# Side-chain changes in an antibody Fv directed at the GCN2 RWD domain

The target is the RWD domain of the eIF-2-alpha kinase GCN2 from Arabidopsis thaliana: EEITALSAIFQEDCKVVSDSRSPPQIAIKLRPYSKDMGYEDTDISAMLIVRCLPGYPYKCPKLQITPEQGLTTADAEKLLSLLEDQANSNAREGRVMIFNLVEAAQEFLSEI

The starting antibody Fv, numbered sequentially along each chain, is: VH: QVQLVQSGAEVKKPGASVKVSCKASGYDFTNSFINWVRQAPRQGLEWMGMINLIFRSIRYAQKFKDRVTMTRDTSTSTVYMELSSLRSEDTAVYYCARQVITDSAYLVIDYWGQGTLVTVSS VL: DIVMTQTPLSLSVTPGQPASISCRSSESLLSSDGYNLLYWYLHKPGQPPQLLIYLASNRFSGVPDRFSGSGSGTDFTLKISRVEAEDVGVYYCMQDSQYPYTFGGGTKVEIK

Structure prediction before any mutation:
């Protein structure tokens, strides 16, 4: 149900990338809020990979950031750390979290 | 069976351009990346860049950024690498290689094309 | 750029005997969640490179169990427990922890 909502919201920017594992694996294209910046001067993007493990949402999903354009490995590591902290917080309360993780990532990318 | 089939060998003059094709079959082309790697005679392997076919984005190695262009044609499951302003040191075998997401959410380059020899000579 | 150093540059091995190839990276390849972003390839004469080991220690599908990978951080080893004639070629390690992806200089394995 969460995956269906994410696909409706993000459309081409959300894709299920694993077909044979019990927990699904999804890829989401991350980019800064271009309208929030008012003026786009960089091509910043990354790919977020989310694998929901058994026990989700009470257990953190496995997260990975693949930097694409305009993003250093160091910034990707900072972003991943931020998202892991937020995933832990949501998991303590048993909340589905992927939309919130994407929003936090987009805000991070807007500020660098 | 996963296959990557590359275009044939080319001979070029310095200053020219070359465009190498890589046709993929046997898997979901749009759920992967394609990397380009070259090997000059008696040299090691050198990564040139990658194209993300999931989200249609590209990363070039800084060394080649001003001279390389990578494109795709989804309808034919083909990627292209074009290298311009060729020099003699660009003589090499050029490989395309598929990269996919593993169960651990990390990437792996698993299958390579047969290679395309590009010779640059005056 | 992460420098990948392989030793030895070449090996001449009697059939049926073991072989060991070392790869050292200039920076740690260990991710925050405990994976080593290190890969082993074999480039046989007249063939494209082929994947042997991914994430330092996982054998790729179809790779004989005489091949094993080990190591962590900056020091990695590929072992061939009993070298066969079909194992001749140049072995490369590779990292994808940072862009650009970089390869070791190669280790040529020959049969005595």
């Amino acid at each position: 149900e969460e995956i269906t909502a994410l696909s409706a919201i993000f459309q081409e920017d959300c894709k299920v990338v694993s077909d044979s594992r019990s927990p699904p694996q999804i890829a989401i294209k991350l980019r800064p809020y271009s309208k929030d910046m008012g003026y786009e001067d960089t091509d910043i993007s990354a790919m977020l990979i989310v694998r929901c493990l058994p026990g989700y949402p009470y257990k953190c999903p496995k997260l990975q950031i693949t930097p694409e354009q305009g993003l250093t490995t160091a910034d990707a590591e900072k972003l991943l750390s931020l998202l892991e902290d937020q995933a832990n917080s949501n998991a303590r309360e048993g909340r589905v979290m992927i939309f919130n993780l994407v929003e936090a990532a987009q805000e991070f990318l807007s500020e660098i | 069976q996963v296959q990557l089939v590359q275009s044939g060998a080319e001979v070029k003059k310095p200053g020219a351009s070359v465009k190498v094709s890589c046709k993929a079959s046997g898997y979901d082309f749009t759920n992967s990346f394609i990397n380009w790697v070259r090997q000059a005679p008696r040299q090691g392997l050198e990564w040139m860049g990658m194209i993300n076919l999931i989200f249609r984005s590209i990363r070039y190695a800084q060394k080649f950024k001003d001279r390389v262009t990578m494109t795709r044609d989804t309808s034919t499951s083909t990627v292209y690498m074009e290298l311009s302003s060729l020099r003699s040191e660009d003589t090499a075998v050029y490989y395309c290689a598929r990269q996919v997401i593993t169960d651990s959410a990390y990437l792996v380059i698993d299958y390579w094309g047969q290679g395309t020899l590009v010779t640059v000579s005056s | 750029d992460i420098v990948m150093t392989q030793t030895p540059l070449s090996l001449s091995v009697t059939p049926g005997q073991p072989a060991s190839i070392s790869c050292r990276s200039s920076e740690s390849l260990l991710s925050s969640d405990g994976y080593n972003l290190l890969y082993w390839y074999l480039h046989k004469p007249g063939q494209p490179p082929q994947l042997l080991i991914y994430l330092a220690s996982n054998r790729f599908s179809g790779v004989p169990d005489r091949f094993s990978g080990s190591g962590s951080g900056t020091d990695f080893t590929l072992k061939i427990s009993r070298v066969e004639a079909e194992d001749v070629g140049v072995y490369y390690c590779m990292q994808d922890s940072q862009y650009p992806y970089t390869f070791g200089g190669g280790t040529k394995v020959e049969i005595k």

All structures here are predicted, and the binding outcomes are computed from them rather than measured.

## Heavy-chain N31I + F55D + R59H

This mutant is far less likely to bind, by the model, and the starting design remains the parent sequence. In the parent, heavy-chain F55 lies against target D13, A27, I28, K29 and M47. Aspartate removes that broad ring and brings a negative charge to a site beside target D13, a plausible cause of the loss. However, the mutant cannot be placed reliably on the target, and the other two changes may contribute.

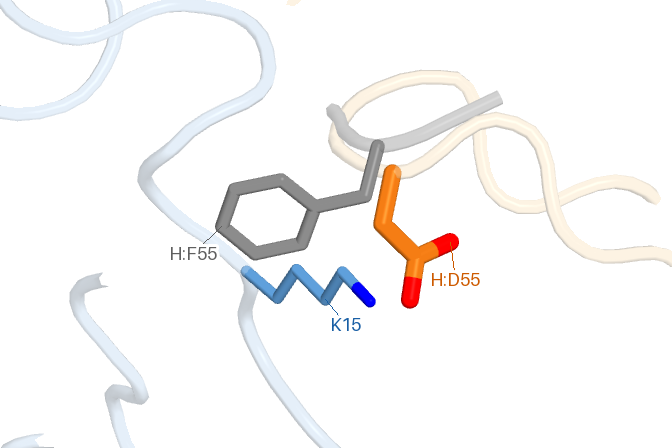
Heavy-chain F55D near target K15, with the parent overlaid on the new pose; old side chains are gray, new ones orange and target residues blue. The close-ups each come from a single predicted structure, whose polar contacts are dashed; a bond that most other predictions lack is treated as absent in the text.

## Heavy-chain F33L + I101F + D103I

Predicted binding is reduced, and the changes are dropped. Heavy-chain L33 lacks the phenylalanine's contact with target M47, while heavy-chain F101 meets target M47 and I49 instead of V17 and I49. Heavy-chain I103 keeps the backbone hydrogen bond to target R51 but cannot form the aspartate's salt bridge. New salt bridges to target K15 and E12 elsewhere apparently do not compensate.

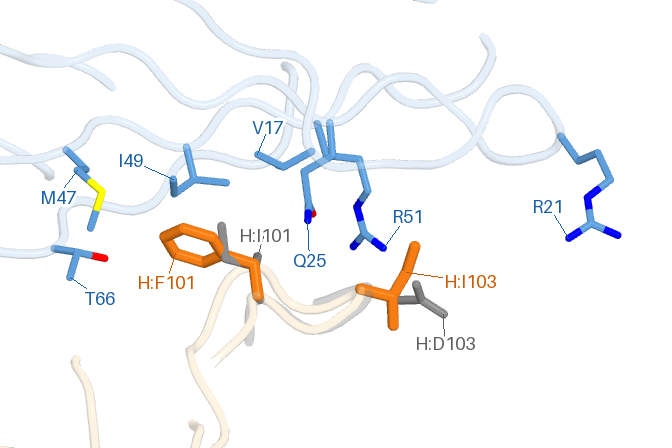
Heavy-chain I101F + D103I among target V17, M47, I49 and R51.

## Heavy-chain D103E + A105L + light-chain Y35N

Predicted affinity rises, making this mutant the parent sequence. Where heavy-chain A105 touches only target I49, leucine reaches I49, R51, K62, L63 and Q64. It probably fills space over these strands, where even the charged residues offer aliphatic stems for packing. Heavy-chain E103 makes backbone hydrogen bonds with target R51 and K62, and light-chain N35 has no persistent contact. The gain comes despite lost salt bridges to target R51 and K62, suggesting that packing matters more than charge pairing here, although no change is isolated.

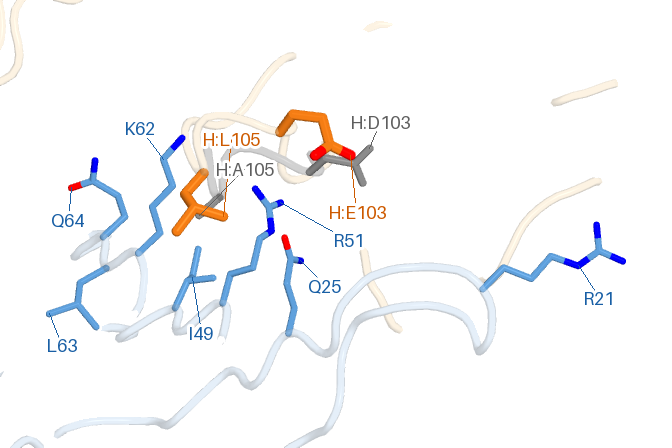
Heavy-chain A105L + D103E beside target I49, R51, K62, L63 and Q64.

## Heavy-chain N31R + light-chain S32R + S97Y

Predicted binding is improved, and all three changes are carried forward. Heavy-chain R31 stays against target V17 and adds a hydrogen bond to the backbone of target S18. Light-chain R32 extends along a target helix that serine only grazes, meeting E77 and S81 and pairing with E84. Light-chain Y97 adds packing to an existing backbone hydrogen bond with target T73. Each larger side chain could contribute.

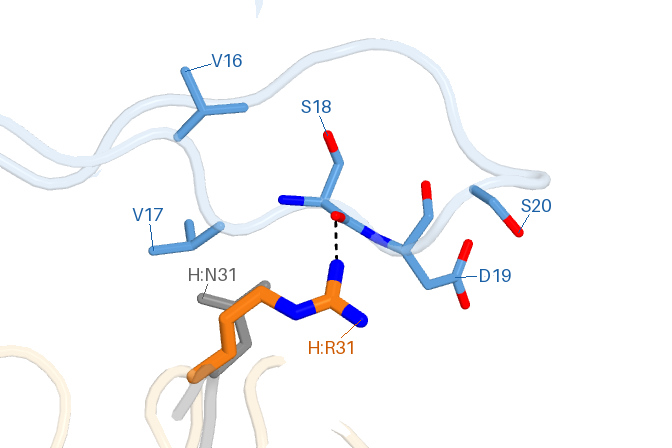
Heavy-chain N31R beside target residues V16 to S20.

## Heavy-chain S57H + S104D + light-chain Y99I

Predicted affinity falls sharply, so the parent sequence stands. Light-chain Y99 hydrogen-bonds to the backbone of target P67, whereas isoleucine, shorter and without a hydroxyl, makes no lasting contact. Heavy-chain Y106 also loses its hold on target Q64. These losses seem to outweigh the packing of heavy-chain H57 against target E68 and Q69 and a new salt bridge from heavy-chain D104 to target K62.

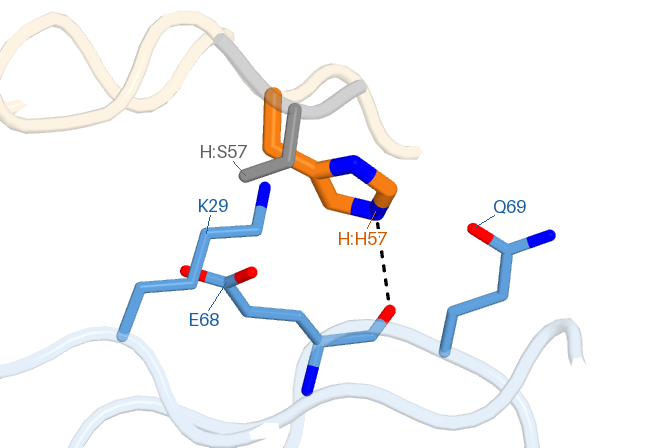
Heavy-chain S57H with target K29, E68 and Q69.

## Heavy-chain R31N + I101F + L105A

By the model, this mutant is much less likely to bind, and it is set aside. Heavy-chain A105 still touches target I49 and Q64 but gives up the leucine's contacts with R51, K62 and L63. Heavy-chain N31 and F101 both remain engaged, and several hydrogen bonds appear. The result fits a need for leucine's bulk, though an aromatic ring at heavy-chain 101 may also be costly.

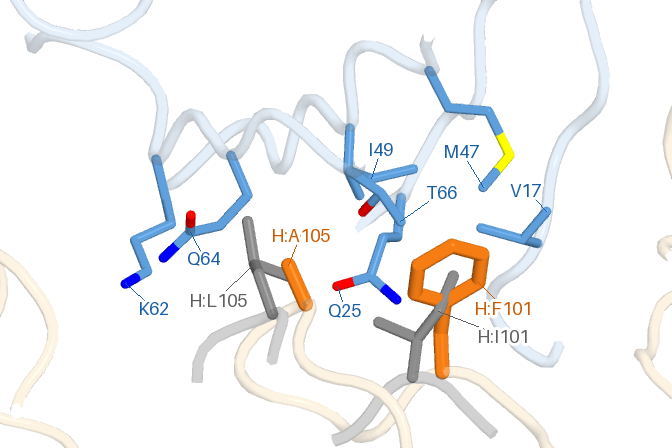
Heavy-chain L105A + I101F among target V17, M47, I49, K62 and Q64.

## Heavy-chain R31D + R56G + light-chain R32S

Predicted binding is essentially unchanged, and the parent sequence is kept. Heavy-chain D31 still rests on target V17 despite the reversed charge, and heavy-chain R56G removes only a glancing contact with target K29. Light-chain S32 retains the backbone hydrogen bond to target E77 without the salt bridge to E84. None of these arginines appears essential.

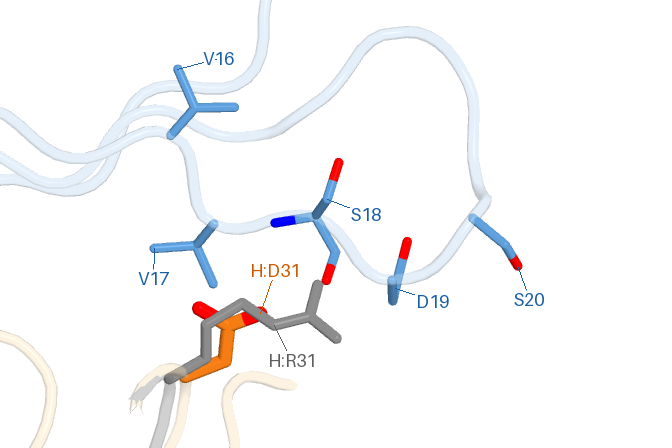
Heavy-chain R31D near target V17, S18 and D19.

## Heavy-chain D28T + F33H + light-chain S31M

The model rates this mutant more likely to bind, and it becomes the parent sequence. Light-chain M31 lies against target T73 and E77, where serine scarcely reaches E77; a long, flexible, nonpolar side chain plausibly suits this helix surface. Heavy-chain H33 preserves contact with target M47, and heavy-chain T28 stays off the interface. Light-chain R32 loses target S81 and E84. Methionine offers the clearest new contact, but its effect is not tested alone.

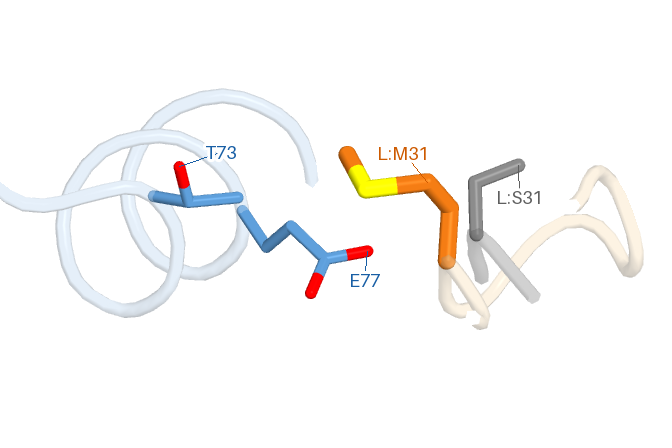
Light-chain S31M beside target T73 and E77.

## Heavy-chain R31N + H33F + light-chain Y97R

Predicted affinity holds about level, and the changes are not adopted. Each replacement reproduces the parent's contacts: heavy-chain N31 with target V17 and S18, heavy-chain F33 with target M47, and light-chain R97 with target T73. The arginine also forms a salt bridge with target E77, with no evident net benefit.

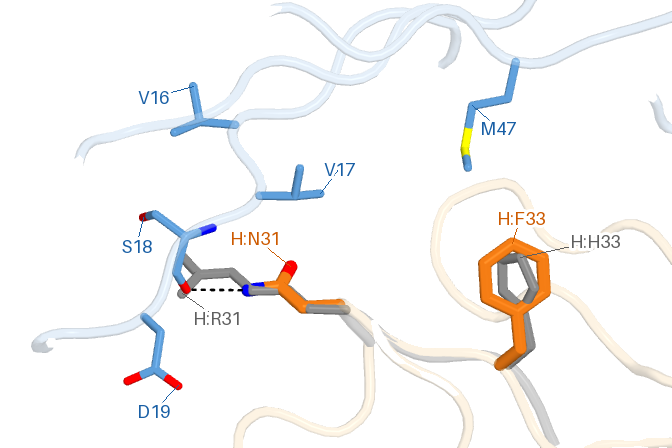
Heavy-chain R31N + H33F with target V17, S18 and M47.

## Heavy-chain I101Y + T102W + light-chain Y99V

Predicted binding is greatly reduced, leaving the parent sequence in place. Light-chain V99 loses the tyrosine's contacts with target P67 and E68, echoing the earlier isoleucine. Heavy-chain Y101 gains a hydrogen bond to target T66, but heavy-chain residues 102 and 103 lose their backbone hydrogen bonds to the target strands. The two bulky rings may displace CDR-H3, so either chain could be responsible.

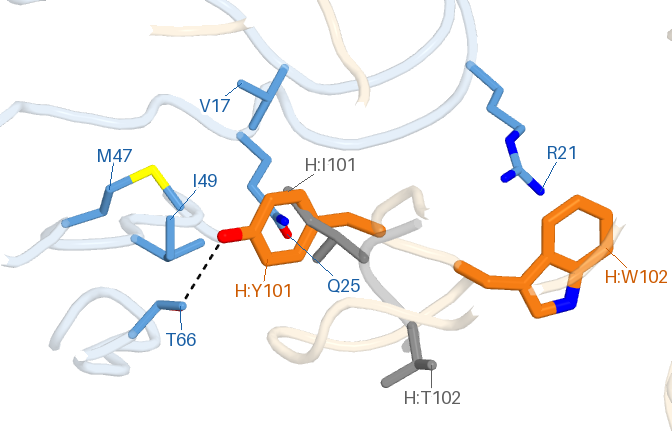
Heavy-chain I101Y + T102W among target V17, R21, I49 and T66.

## Heavy-chain R31N + H33L + S57T

This mutant is about as likely to bind as the parent sequence, by the model, and does not replace it. Heavy-chain L33 again fails to hold target M47, while heavy-chain N31 stays on target V17. Heavy-chain T57 keeps the hydrogen bond to target E68 and adds packing against E68 and K29. The lost ring contact is therefore probably minor, or offset by threonine.

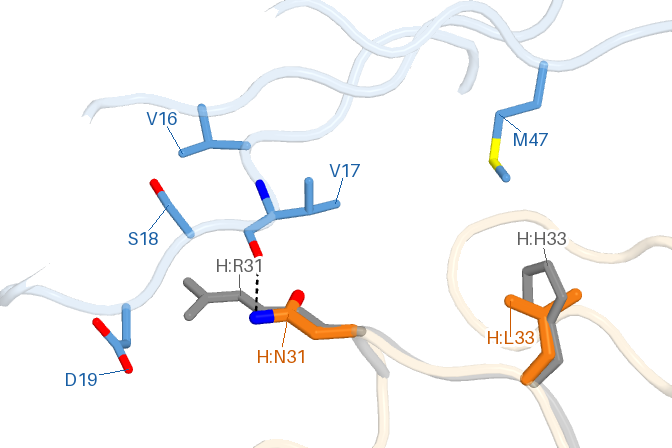
Heavy-chain R31N + H33L with target V17 and M47.

## Heavy-chain S57N + L105D + light-chain M31Y

Predicted affinity falls steeply, and the mutant is discarded. Aspartate puts a charge where heavy-chain L105 covers target I49 and its neighbours. Burying a carboxylate there would probably be costly even with target R51 and K62 nearby. The modelled pose is too uncertain to confirm this or to clear the other changes.

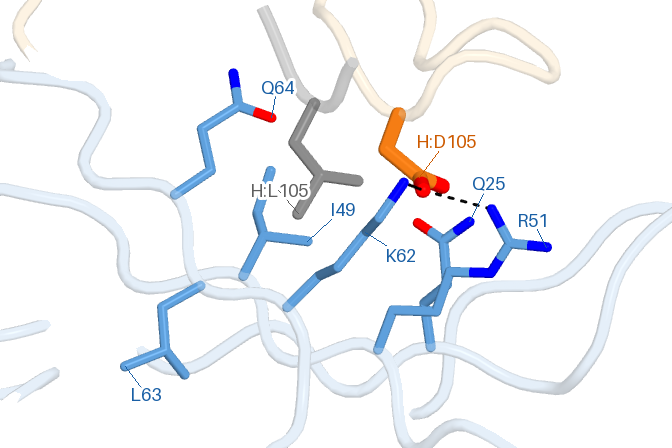
Heavy-chain L105D with target I49, R51, K62 and Q64.

## Heavy-chain I101Y + light-chain M31H + R32Y

Binding becomes far less likely, by the model, and the parent sequence is retained. Rings replace heavy-chain I101, which sits on target I49, and two light-chain residues that lie against target E77. No dependable pose emerges to explain the loss, although every mutant with an aromatic residue at heavy-chain 101 has fared worse than its parent.

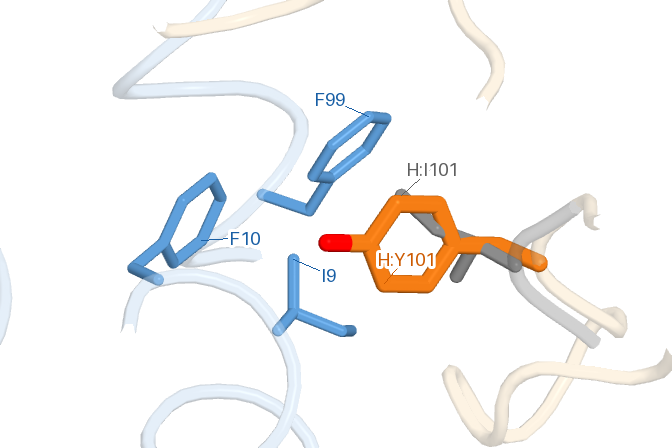
Heavy-chain I101Y near target I9, F10 and F99, with the parent overlaid on the new pose.

## Heavy-chain T102Y + L107K + light-chain M31K

Predicted binding is strongly reduced, and none of the changes is kept. In the parent, heavy-chain T102 makes a backbone hydrogen bond with target R51, heavy-chain L107 brushes target T66, and light-chain M31 covers target T73 and E77. Replacing two nonpolar residues with lysines might disturb packing or loop shape, but the mutant's placement is too doubtful to identify a cause.

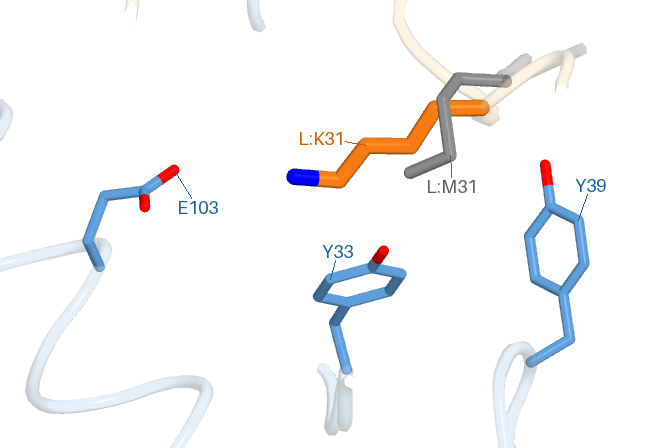
Light-chain M31K near target Y33, Y39 and E103, with the parent superimposed on the new pose.

## Heavy-chain F55S + I101L + light-chain Y97S

A large fall in predicted affinity rules this mutant out. Serine cannot cover the target patch around A27, I28 and M47 as heavy-chain F55 does. As with aspartate at this position, the model finds no convincing arrangement of the complex. A need for the ring would explain both results, though each mutant carries other changes.

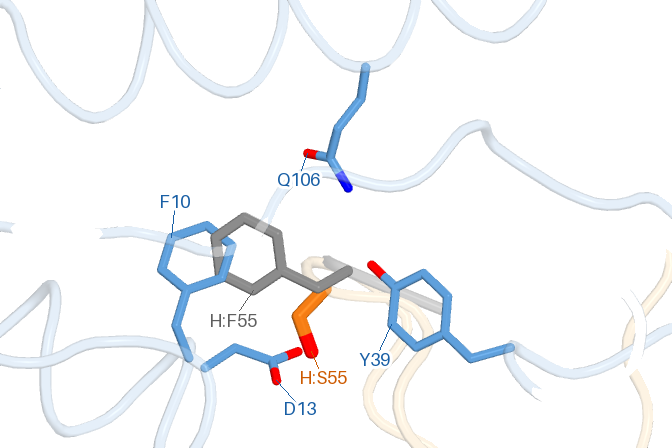
Heavy-chain F55S near target F10, D13, Y39 and Q106, with the parent overlaid on the new pose.

## Heavy-chain S57H + R59K + S104Q

Predicted binding is about the same, so the parent sequence stays. Heavy-chain H57 trades a hydrogen bond with target E68 for packing, and heavy-chain K59 bonds to target Q69 instead of the E68 backbone. Heavy-chain Q104 remains peripheral. Tolerance of histidine here suggests that the earlier loss involving S57H owes more to light-chain Y99I or heavy-chain S104D.

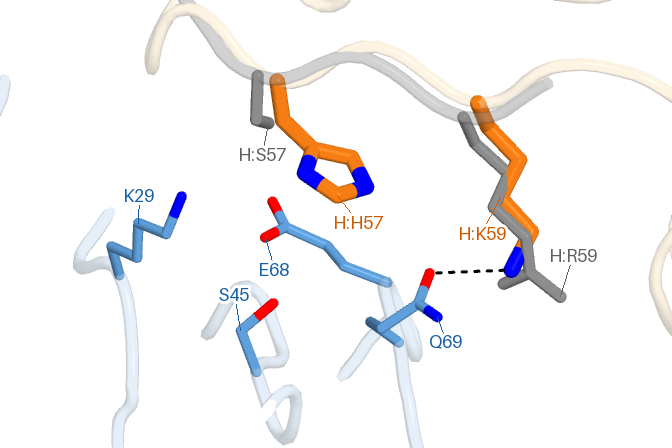
Heavy-chain S57H + R59K beside target K29, E68 and Q69.

## Heavy-chain R31V + E103W + S104W

The model finds this mutant less likely to bind, and it is not carried forward. Heavy-chain V31 keeps target V17 but loses the bond to S18. Heavy-chain W103 rests against target P23 and R51 without the backbone hydrogen bond to K62, and heavy-chain W104 hardly engages. Heavy-chain T102 also loses its bond to target R51, suggesting that the tryptophans unsettle the loop.

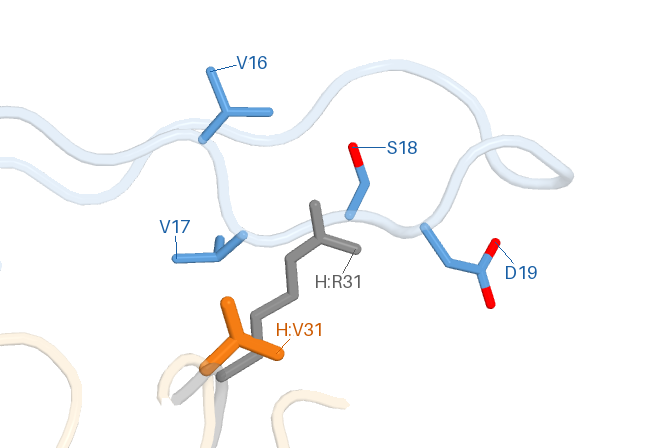
Heavy-chain R31V beside target residues V16 to D19.

## Heavy-chain R31N + S57T + light-chain D96S

Predicted affinity barely moves, and the parent sequence is kept. Heavy-chain N31 remains on target V17 and bonds to its backbone. Heavy-chain T57 touches target K29, this time without a hydrogen bond to E68, which again appears dispensable. Light-chain position 96 has no stable contact with either side chain.

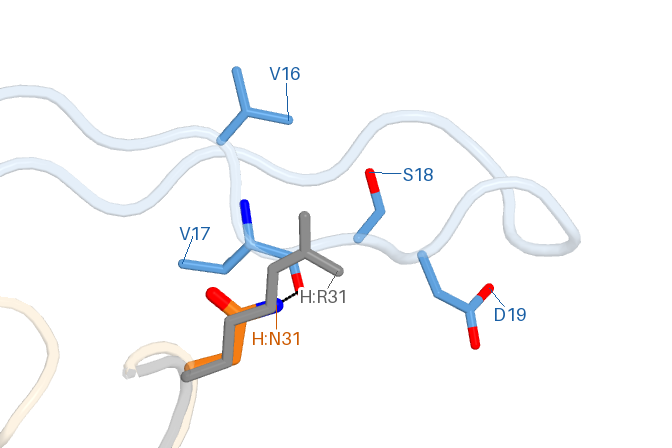
Heavy-chain R31N with target V16, V17, S18 and D19.

## Heavy-chain R31N + light-chain N35Y + Y97T

Predicted binding is effectively unchanged, and the changes are not adopted. Heavy-chain N31 holds target V17 and hydrogen-bonds to D19, while light-chain Y35 stays clear of the interface. Light-chain T97 loses the tyrosine's packing but keeps the backbone hydrogen bond to target T73, so a ring seems unnecessary there. Additional polar contacts elsewhere bring no net gain.

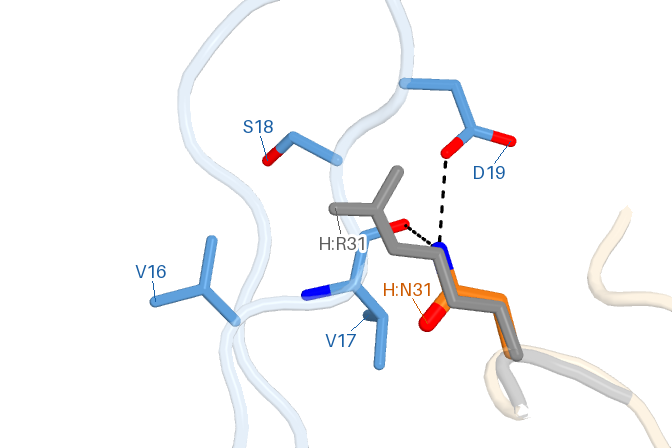
Heavy-chain R31N near target V17 and D19.

## The final design and what the target favors

The best design overall is the mutant produced by heavy-chain D28T + F33H + light-chain S31M. It also inherits heavy-chain N31R + D103E + A105L and light-chain S32R + Y35N + S97Y. Its predicted binding is greatly improved over the starting design, and its interface is modelled with confidence.

Its sequence is: VH: QVQLVQSGAEVKKPGASVKVSCKASGYTFTRSHINWVRQAPRQGLEWMGMINLIFRSIRYAQKFKDRVTMTRDTSTSTVYMELSSLRSEDTAVYYCARQVITESLYLVIDYWGQGTLVTVSS VL: DIVMTQTPLSLSVTPGQPASISCRSSESLLMRDGNNLLYWYLHKPGQPPQLLIYLASNRFSGVPDRFSGSGSGTDFTLKISRVEAEDVGVYYCMQDYQYPYTFGGGTKVEIK

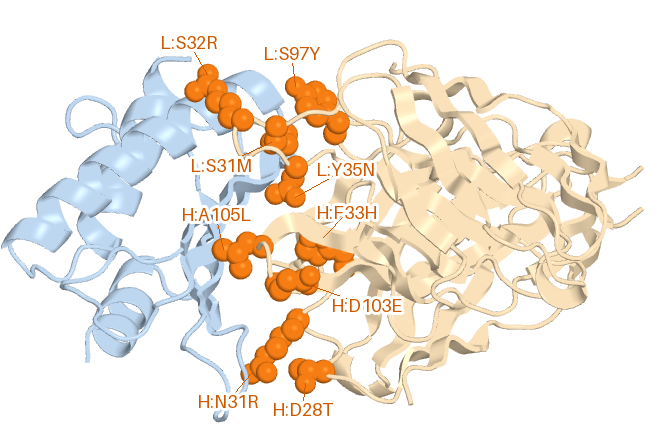
The final complex, with the target pale blue, the binder pale orange and side chains that differ from the start as orange spheres.

Because the changes come in groups, preferences at single positions are inferences. The predictions favor nonpolar coverage of the target's strands: phenylalanine at heavy-chain 55 over target A27, I28 and M47, leucine at heavy-chain 105 between target I49 and Q64, and isoleucine at heavy-chain 101 against target I49. They also favor tyrosine at light-chain 99, bonded to the backbone of target P67, and a CDR-H3 that preserves its backbone hydrogen bonds to target R51 and K62 and keeps heavy-chain Y106 on target Q64. Methionine at light-chain 31 appears to suit the target helix at T73 and E77.

Heavy-chain positions 31, 33 and 57 and light-chain 97 accept several side chains, and extra salt bridges bring no consistent predicted benefit. The predictions disfavor small or acidic residues at heavy-chain 55 and 105, aromatic bulk at heavy-chain 101 to 104, and branched aliphatic residues in place of light-chain Y99.